# Study questions on a minibinder for DNA polymerase III subunit psi (Avibacterium)

Target, DNA polymerase III subunit psi: MKRHQLLLQEMGLSQWQLVRPESLQGVVNIPIDEQVRLVIISETENLPTPLLEDILRSLDLKQNEYLAIHFDFIPHLHVSHEVHYWLLSENSEKIHRTLPYCQKALSQWHSPDWKTFMASPQEKRKLWQQIQGINP
Starting binder, the first lead: SSLSPAEILAQIIVAADNKLKGKDPELRKEIFMKLFKKLGISETSAKYILKKLAENPGKKFTLKLPVKTGPNKVEAEEVIVDKDKTVDEFLKKQ

Co-folded model of the target and the binder:
């Protein structure tokens, strides 16, 4: 018997189970909805702007077909189907640490942080080229 | 009136921390990691929670946890871990 299992048994913790497993649903285990096709990863969970709406329209995505999530929370995401990932950050180390958690990726698009992206027509063109699979 | 999922987790953490009082720090860490795995908590969240516990021995502290609040939103929920507030109704001994 492993040492940690003996300690759990000594304290009775190994015998515990959650009475209502649904009580923890949606906390720290984050399933994506079946309709989601795009996961937007950024330094803010809220990207509520007319520009985001324009981008979704250009991708032919409805409001319920994306999920916005902070980089720090990606490891908690349970991805059940193939999706596109859009990562917005200039922090290359944060991106590198996040990519292994981008499960079932159809594509991985990269842009600078949201503030820089919004202010740059060039960055919008670069995103579109990535979406279409065109390298400059 | 009712506890959120993050508040329920906070009370489970307190219950476990109280049961582990006086145990070797490395063994406490191993037991918490196994408990969190049984609860379906990611390794990242488990490490974050353990760090906050170690930084706040015997004190109230705040956790910032990811919570799905809608079909396209994951937000941080702040919960207070209070060593004096425990509820065993969410765990049952077999």
């Amino acid at each position: 018997m492993k040492r940690h299992q003996l300690l759990l048994q000594e304290m009775g913790l190994s015998q515990w189970q959650l009475v209502r497993p649904e009580s923890l649903q949606g906390v720290v285990n984050i399933p994506i909805d079946e309709q989601v096709r795009l996961v937007i990863i950024s330094e803010t969970e809220n990207l509520p702007t007319p520009l985001l709406e324009d981008i979704l329209r250009s991708l032919d995505l409805k409001q319920n077909e994306y999920l916005a999530i902070h980089f720090d929370f990606i490891p908690h995401l349970h991805v059940s189907h193939e999706v596109h990932y859009w990562l917005l950050s200039e922090n290359s180390e944060k991106i590198h640490r996040t990519l292994p958690y981008c499960q079932k990726a159809l594509s991985q698009w990269h842009s600078p942080d949201w503030k820089t992206f919004m202010a740059s027509p060039q960055e919008k063109r670069k995103l579109w080229q990535q979406i279409q699979g065109i390298n400059p | 009136s009712s506890l959120s999922p993050a508040e329920i987790l906070a009370q489970i953490i307190v219950a476990a921390d109280n049961k582990l009082k006086g145990k070797d720090p490395e063994l406490r860490k191993e037991i918490f990691m196994k408990l969190f795995k049984k609860l379906g908590i990611s390794e990242t969240s488990a490490k974050y929670i353990l760090k906050k516990l170690a930084e706040n021995p015997g004190k109230k502290f705040t956790l910032k946890l990811p919570v799905k609040t809608g079909p396209n939103k994951v937000e941080a929920e702040e919960v207070i871990v209070d060593k004096d507030k425990t509820v065993d109704e969410f765990l049952k001994k077999q």

Every structure and every verdict on binding below comes from computation; nothing here has been measured in a laboratory.

## Isoleucine in place of Leu91

If isoleucine in place of Leu91 were the only difference from the current lead, would binding remain the same?

Yes, it is predicted to stay about the same, so the lead is unchanged. Leu91 sits in the binder's last helix and packs on the target's Trp16. Ile91 packs there too. The likely reason is that the two side chains are equally greasy and similar in size, so the tryptophan keeps a comparable partner.

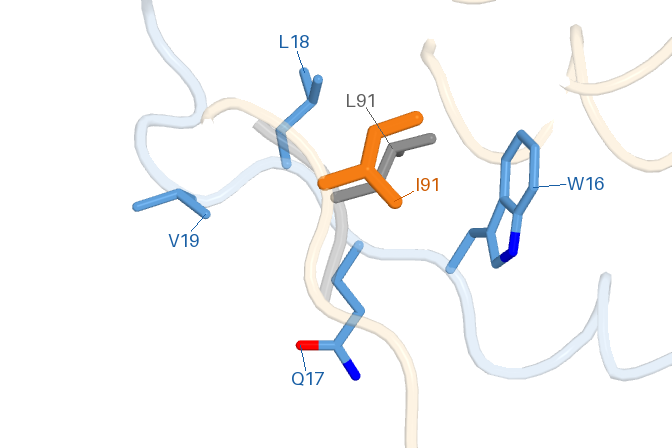
Isoleucine in place of Leu91, with the old side chain in gray, the new one in orange and the target's Trp16, Gln17, Leu18 and Val19 in blue. Only one of the repeated predictions is pictured each time, with dashes for its possible hydrogen bonds; the discussion ignores those that don't recur across predictions.

## Lysine in place of Leu27

Would lysine in place of Leu27, in the binder's second helix, likely compromise its hold on the target?

Unlikely; the predicted hold stays about the same, and the lead stands. Leu27 packs on the target's Arg3 and Leu7, while Lys27 has no steady contact. Two neighboring contacts also go: the binder's Pro5 with the target's Leu24, and Ile31 with Leu8. Since losing all this costs so little in the prediction, greasy contact at position 27 probably contributes little.

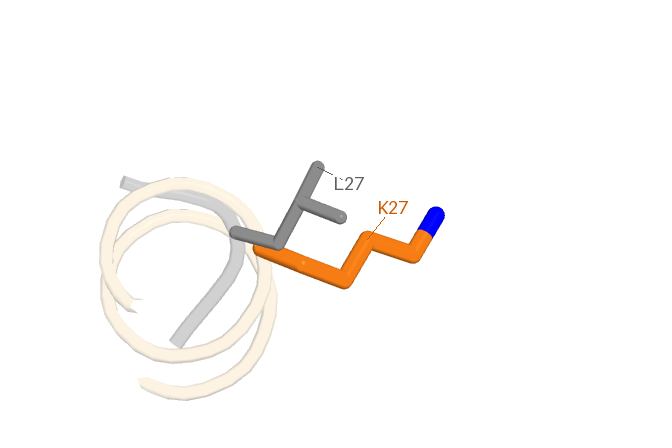
Lysine in place of Leu27, with the old binder laid onto the new pose and no target residue close enough to be drawn.

## Glutamine in place of Pro66, glycine in place of Glu89, methionine in place of Lys92

This mutant joins one mutation in the first strand, at Pro66, to two in the last helix. Good idea or bad idea for binding?

Bad idea: predicted binding drops sharply, and the lead stays as it was. In the lead, Pro66 pairs backbone to backbone with the target's Val28 and packs on Val28, Phe73 and His76. Lys92 pairs with the backbone of Gln17 and packs on Val19, while Glu89 only grazes Val19 and Arg20. The mutant has no dependable predicted placement on the target, so its new contacts can't be read. Polar Gln66 may suit the greasy part of that pocket poorly, but three mutations arrive together and the blame can't be divided.

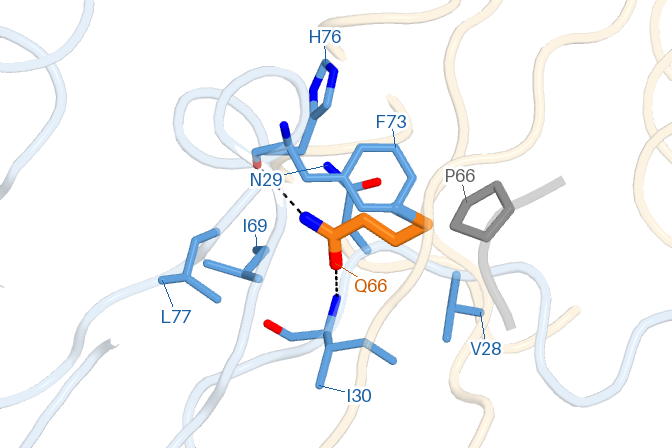
Glutamine in place of Pro66, with the target's Val28, Asn29, Ile30, Ile69, Phe73, His76 and Leu77.

## Isoleucine in place of Leu20 and Leu39, glutamate in place of Lys23

Is the mutant with Ile20, Glu23 and Ile39 a stronger binder than the current lead?

No; it is predicted to be about equivalent, and the lead is kept. Leu20, in the first helix, loses its packing on the target's Met11 when it becomes isoleucine. Lys23, in the loop that follows, gives up a salt bridge with the target's Glu10 and its own packing on Met11; Glu23 makes no steady contact. Ile39, in the second helix, still packs on Leu24 as leucine did. Glutamate carries the same charge as Glu10, which explains the lost salt bridge, yet the set as a whole has little predicted cost.

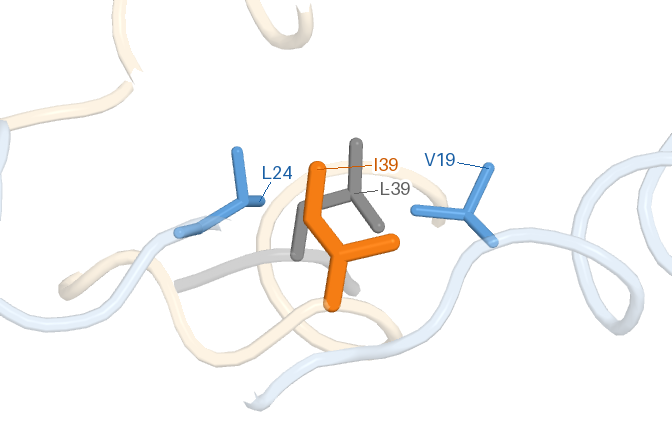
Isoleucine in place of Leu39, with the target's Val19 and Leu24.

## Methionine in place of Gly40, aspartate in place of Pro66, phenylalanine in place of Leu91

Does combining Met40, Asp66 and Phe91 weaken the interaction between the binder and the target?

Yes, the prediction is a much weaker interaction, and the lead does not change. Gly40, in a loop, makes a backbone hydrogen bond to the target's Asn29. Pro66 holds its place against Val28, Phe73 and His76, and Leu91 packs on Trp16. None of the replacements can be followed, because the mutant has no trustworthy modelled pose. A charged aspartate probably fits poorly among Val28 and Phe73, but this combination cannot show whether position 66, 40 or 91 matters most.

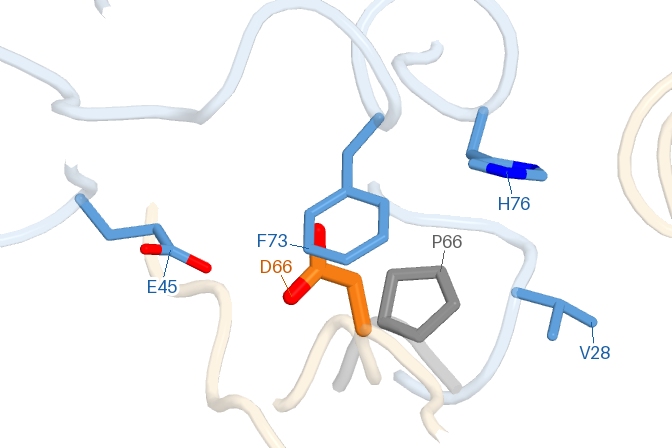
Aspartate in place of Pro66, laid onto the earlier design's pose, with the target's Val28, Glu45, Phe73 and His76.

## Leucine in place of Ile12 and Ala15, alanine in place of Lys19

All three mutations lie in the binder's first helix. What would you expect them to do to the strength of binding, if anything?

Probably strengthen it: the mutant is predicted to bind better and becomes the current lead, carrying Leu12, Leu15 and Ala19 forward. Ile12 only brushes the target's Leu18, whereas Leu12 packs on Trp16 and Val19 and its backbone hydrogen-bonds to Trp16. Leu15 packs on Gln15, where alanine had no steady contact. Ala19 exchanges Lys19's packing on Trp16 for packing on Leu13. Nearby, the binder's Phe36 and Leu39 now reach Trp16 and Leu9 reaches Leu24, while Leu91 lets go of Trp16 and Ile31 of Leu8. More greasy surface around Trp16 is a plausible reason, though the three mutations can't be credited separately.

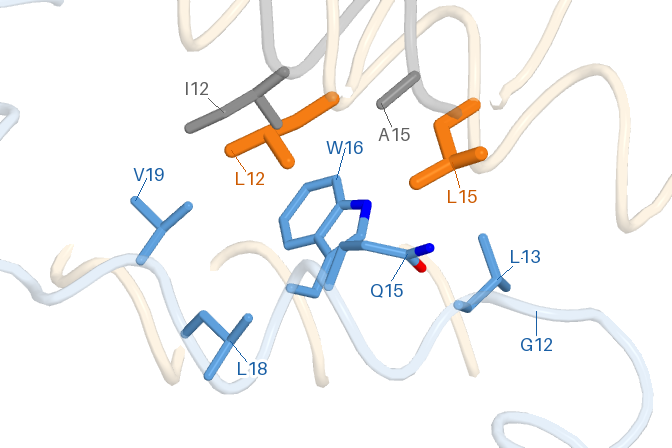
Leucine in place of Ile12 and Ala15, with the target's Gly12, Leu13, Gln15, Trp16, Leu18 and Val19.

## Lysine in place of Pro66

If lysine in place of Pro66 were the only difference from the current lead, would binding remain the same?

No, it is predicted to fall steeply, and the lead stays put. This time position 66 changes alone, so the loss belongs to it. Proline's contacts with the target's Val28, Phe73 and His76 have no readable replacement, since the model can't place the mutant with confidence. Lysine is long and charged where proline is compact and nonpolar, which probably spoils the packing. The same polarity argument fits glutamine and aspartate, the other residues tried here, although both came with companions.

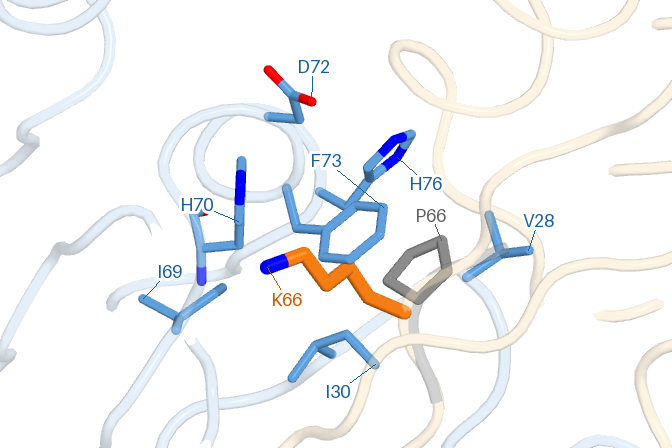
Lysine in place of Pro66, laid onto the earlier design's pose, with the target's Val28, Ile30, Ile69, His70, Asp72, Phe73 and His76.

## Lysine in place of Leu9, tyrosine in place of Lys34, proline in place of Leu65, glutamine in place of Glu75

Would these four mutations, spread over two helices and both strands, likely compromise the hold of the binder on the target?

Yes, and the predicted loss is large; the lead is retained. Before the change, Leu9 packs on the target's Leu24, Lys34 on His4, Leu65 on Val28 and Glu75 on Glu45. Afterward no reliable pose remains to compare. Lys9 puts a charge where a greasy residue met Leu24, and Pro65 could disturb the strand, because proline lacks the backbone hydrogen that strands commonly use for pairing. Either could contribute, but the four are not separated.

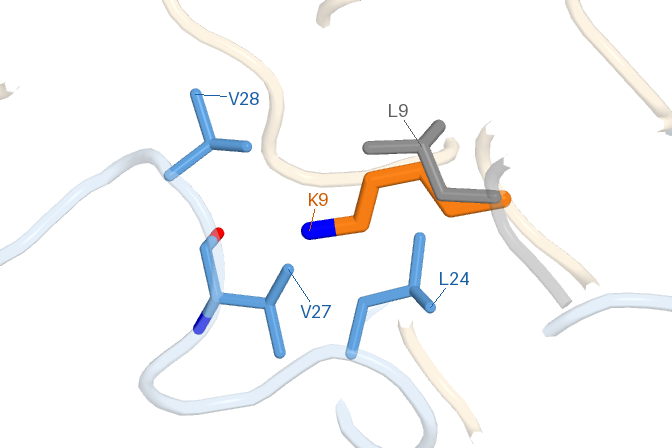
Lysine in place of Leu9, laid onto the earlier design's pose, with the target's Leu24, Val27 and Val28.

## Glutamine in place of Lys23

Glutamine in place of Lys23, in the loop after the first helix: good idea or bad idea for binding?

Neither, really. Predicted binding holds steady, and the lead remains. Lys23 now packs only on the target's Met11, and Gln23 has no steady contact at all. Losing that contact changes little, so this loop position is probably marginal to the interface. That agrees with the earlier glutamate mutant, which also left the prediction about level.

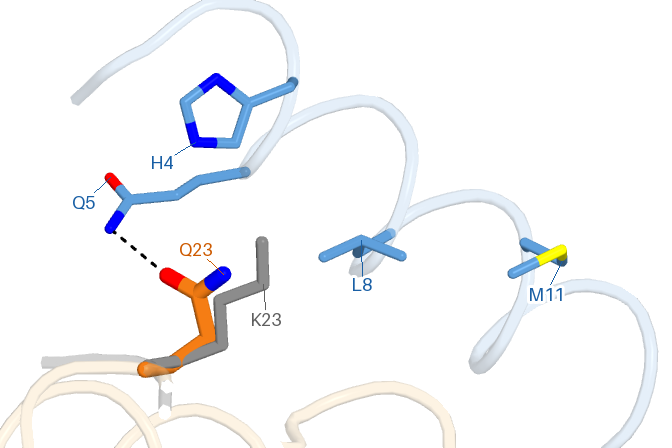
Glutamine in place of Lys23, with the target's His4, Gln5, Leu8 and Met11.

## Isoleucine in place of Tyr48

Is the mutant with isoleucine in place of Tyr48, in the third helix, a stronger binder than the current lead?

Yes, much stronger by prediction; it takes over as the lead, adding Ile48 to the three first-helix mutations. Tyr48 packs on the target's His76 alone, while Ile48 packs on both Pro75 and His76. The binder's Ile41 also gains packing on Val28, though Ile8 loses Leu24. A smaller, wholly nonpolar side chain probably settles better against Pro75, and as the only mutation it accounts for the gain.

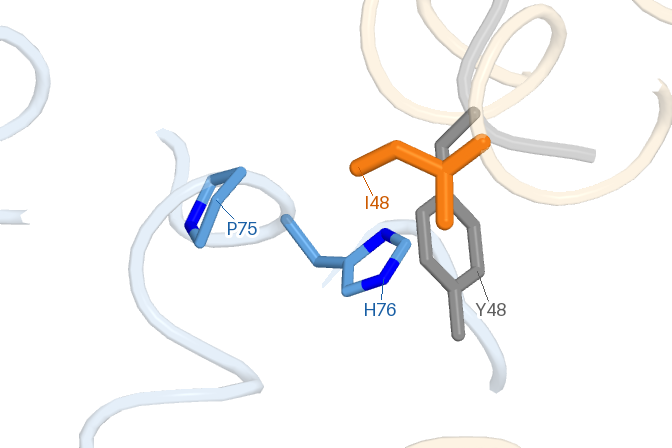
Isoleucine in place of Tyr48, with the target's Pro75 and His76.

## Valine in place of Lys38, tyrosine in place of Asn72, histidine in place of Phe90

Does putting Val38, Tyr72 and His90 into the lead weaken the interaction between the binder and the target?

Yes, the interaction is predicted to weaken, and the lead is not replaced. Lys38, in the second helix, packs on the target's Gln17; Val38 barely meets Pro21. Asn72, in the loop between the strands, uses its side chain to hydrogen-bond to the backbone of Gln63 and Tyr66. Tyr72 loses those bonds but keeps its packing on Tyr66 and its backbone pairing with Ala68. Position 90 has no steady contact either way. Leu12 also loses its backbone bond to Trp16 and its packing on Val19, and Ala16 loses Trp16. The lost hydrogen bonds at 72 may matter, but the mutations are not tested apart.

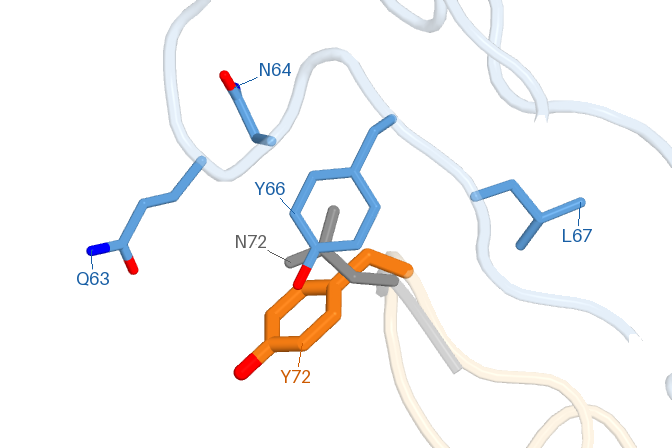
Tyrosine in place of Asn72, with the target's Gln63, Asn64, Tyr66 and Leu67.

## Glutamate in place of Pro57, phenylalanine in place of Val81, tyrosine in place of Lys83, leucine in place of Val87

What would you expect these four mutations, in a loop, the second strand and the last helix, to do to the strength of binding, if anything?

Probably strengthen it: predicted binding improves, and all four join the lead. Yet none of the new residues has a steady contact with the target, and of the old ones only Val87 grazed Gln15. Elsewhere, Leu9 gains Val28 and Leu12 gains Gln15, while Lys38 loses Gln17 and Leu91 loses Gln15. These small exchanges don't explain the improvement. An effect within the binder itself is possible, but the contacts cannot show it.

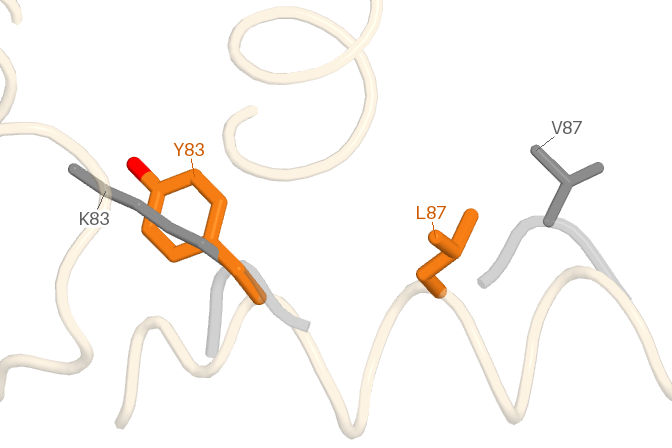
Leucine in place of Val87 and tyrosine in place of Lys83, with the old binder laid onto the new pose and no target residue close enough to be drawn.

## Isoleucine in place of Leu12 and Ser45, histidine in place of Pro71

If Ile12, Ile45 and His71 were the only differences from the current lead, would binding remain the same?

No, it is predicted to decrease greatly, so the lead is unchanged. Ile12 keeps its packing on the target's Trp16 but loses Gln15, Val19 and the backbone hydrogen bond to Trp16. Ile45, in the third helix, trades serine's hydrogen bond to His76 for packing on Asp72, Phe73 and His76. His71, in the loop between the strands, gains a hydrogen bond to Asp33. The whole binder shifts, and Ala16 and Leu35 both lose Trp16. Isoleucine can't hydrogen-bond through its side chain, so the loss at 45 may count, but the mutations remain entangled.

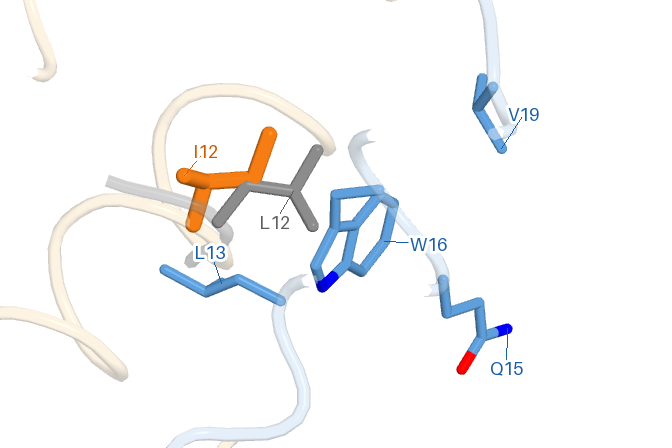
Isoleucine in place of Leu12, with the target's Leu13, Gln15, Trp16 and Val19.

## Threonine in place of Ala19, phenylalanine in place of Leu20, aspartate in place of Glu30

Would Thr19, Phe20 and Asp30 together likely compromise the hold of the binder on the target?

Unlikely; the hold is predicted to stay about the same, and the lead is kept. Ala19 packs on the target's Leu13, while Thr19 only touches Met11 lightly. Positions 20 and 30 have no steady contact before or after. Around them, Pro5 gains Leu24 and Leu87 gains Gln15, while Leu12 and Phe90 each lose Gln15. With so little contact at the changed positions, a level result is unsurprising.

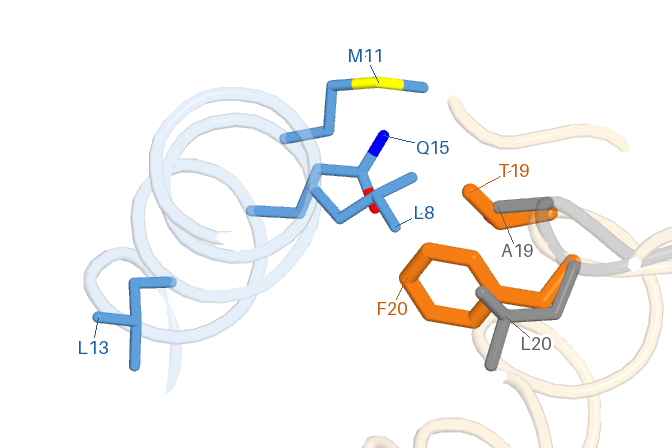
Threonine in place of Ala19 and phenylalanine in place of Leu20, with the target's Leu8, Met11, Leu13 and Gln15.

## Arginine in place of Leu35

Arginine in place of Leu35, in the second helix: good idea or bad idea for binding?

Neither, by prediction: binding is about level, and the lead stays. Leu35 packs on the target's Trp16, and so does Arg35. Arginine's long side chain can probably still lie against a large aromatic ring, so the added charge has little predicted cost here.

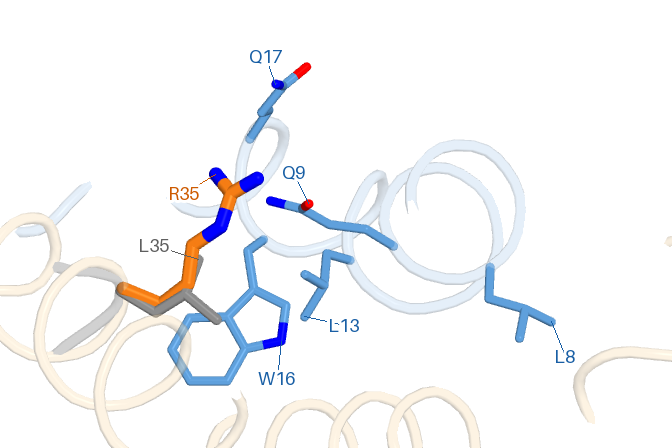
Arginine in place of Leu35, with the target's Leu8, Gln9, Leu13, Trp16 and Gln17.

## Leucine in place of Phe90

Is the mutant with leucine in place of Phe90, in the last helix, a stronger binder than the current lead?

No, it is predicted to be about equivalent, and the lead holds. Phe90 packs on the target's Gln15, whereas Leu90 has no steady contact. The binder's Lys73 also loses a hydrogen bond to Asn46. Neither loss moves the prediction much, so the aromatic ring at 90 is probably dispensable.

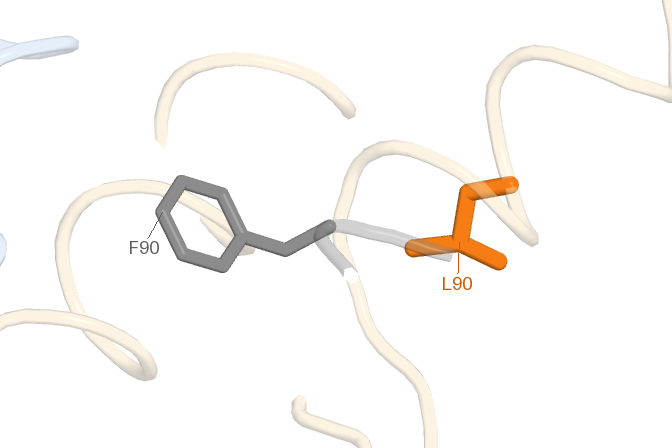
Leucine in place of Phe90, with the old binder laid onto the new pose and no target residue close enough to be drawn.

## The best design and what this target wants

The best design is the last lead, with Leu12, Leu15, Ala19, Ile48, Glu57, Phe81, Tyr83 and Leu87. It is predicted to bind far better than the starting binder.

Best binder: SSLSPAEILAQLIVLADNALKGKDPELRKEIFMKLFKKLGISETSAKIILKKLAENEGKKFTLKLPVKTGPNKVEAEEVIFDYDKTLDEFLKKQ

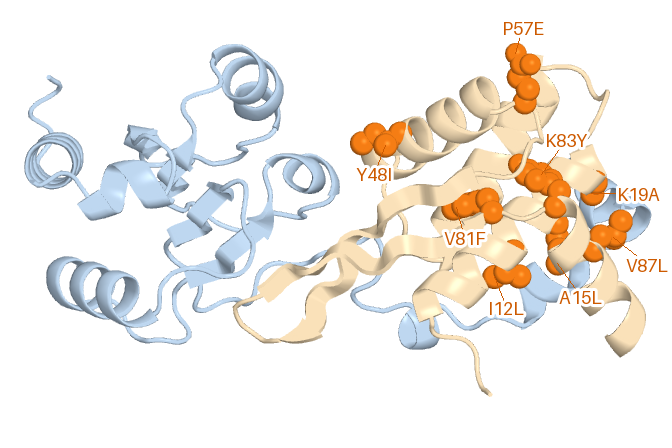
The whole complex, with the target in pale blue, the binder in pale orange and the side chains that differ from the start as orange spheres.

The predictions favor a greasy surface around the target's Trp16, supplied by Leu12, Ile13, Ala16, Leu35, Phe36 and Leu39. Leucine at 12 looks better than isoleucine, though both comparisons included other mutations. Not every position there is strict: 35 accepts arginine.

The clearest demands are at the target's Val28, Phe73, Pro75 and His76. Position 66 wants compact, nonpolar proline; lysine alone is predicted to be very damaging, and glutamine and aspartate fared badly in company. Position 48 favors isoleucine over tyrosine. Keeping Ser45, which hydrogen-bonds to His76, and Asn72, which bonds to the backbone of Gln63 and Tyr66, is sensible but less certain, since neither was tested alone.

Positions 23, 27 and 90 tolerate change, so they offer little leverage. Above all, avoid polar or charged side chains at 66, and be wary of disturbing Leu9 and Leu65, whose replacements appeared only in a failing group. Finally, the gain from positions 57, 81, 83 and 87 is a reminder that contacts alone don't account for every prediction.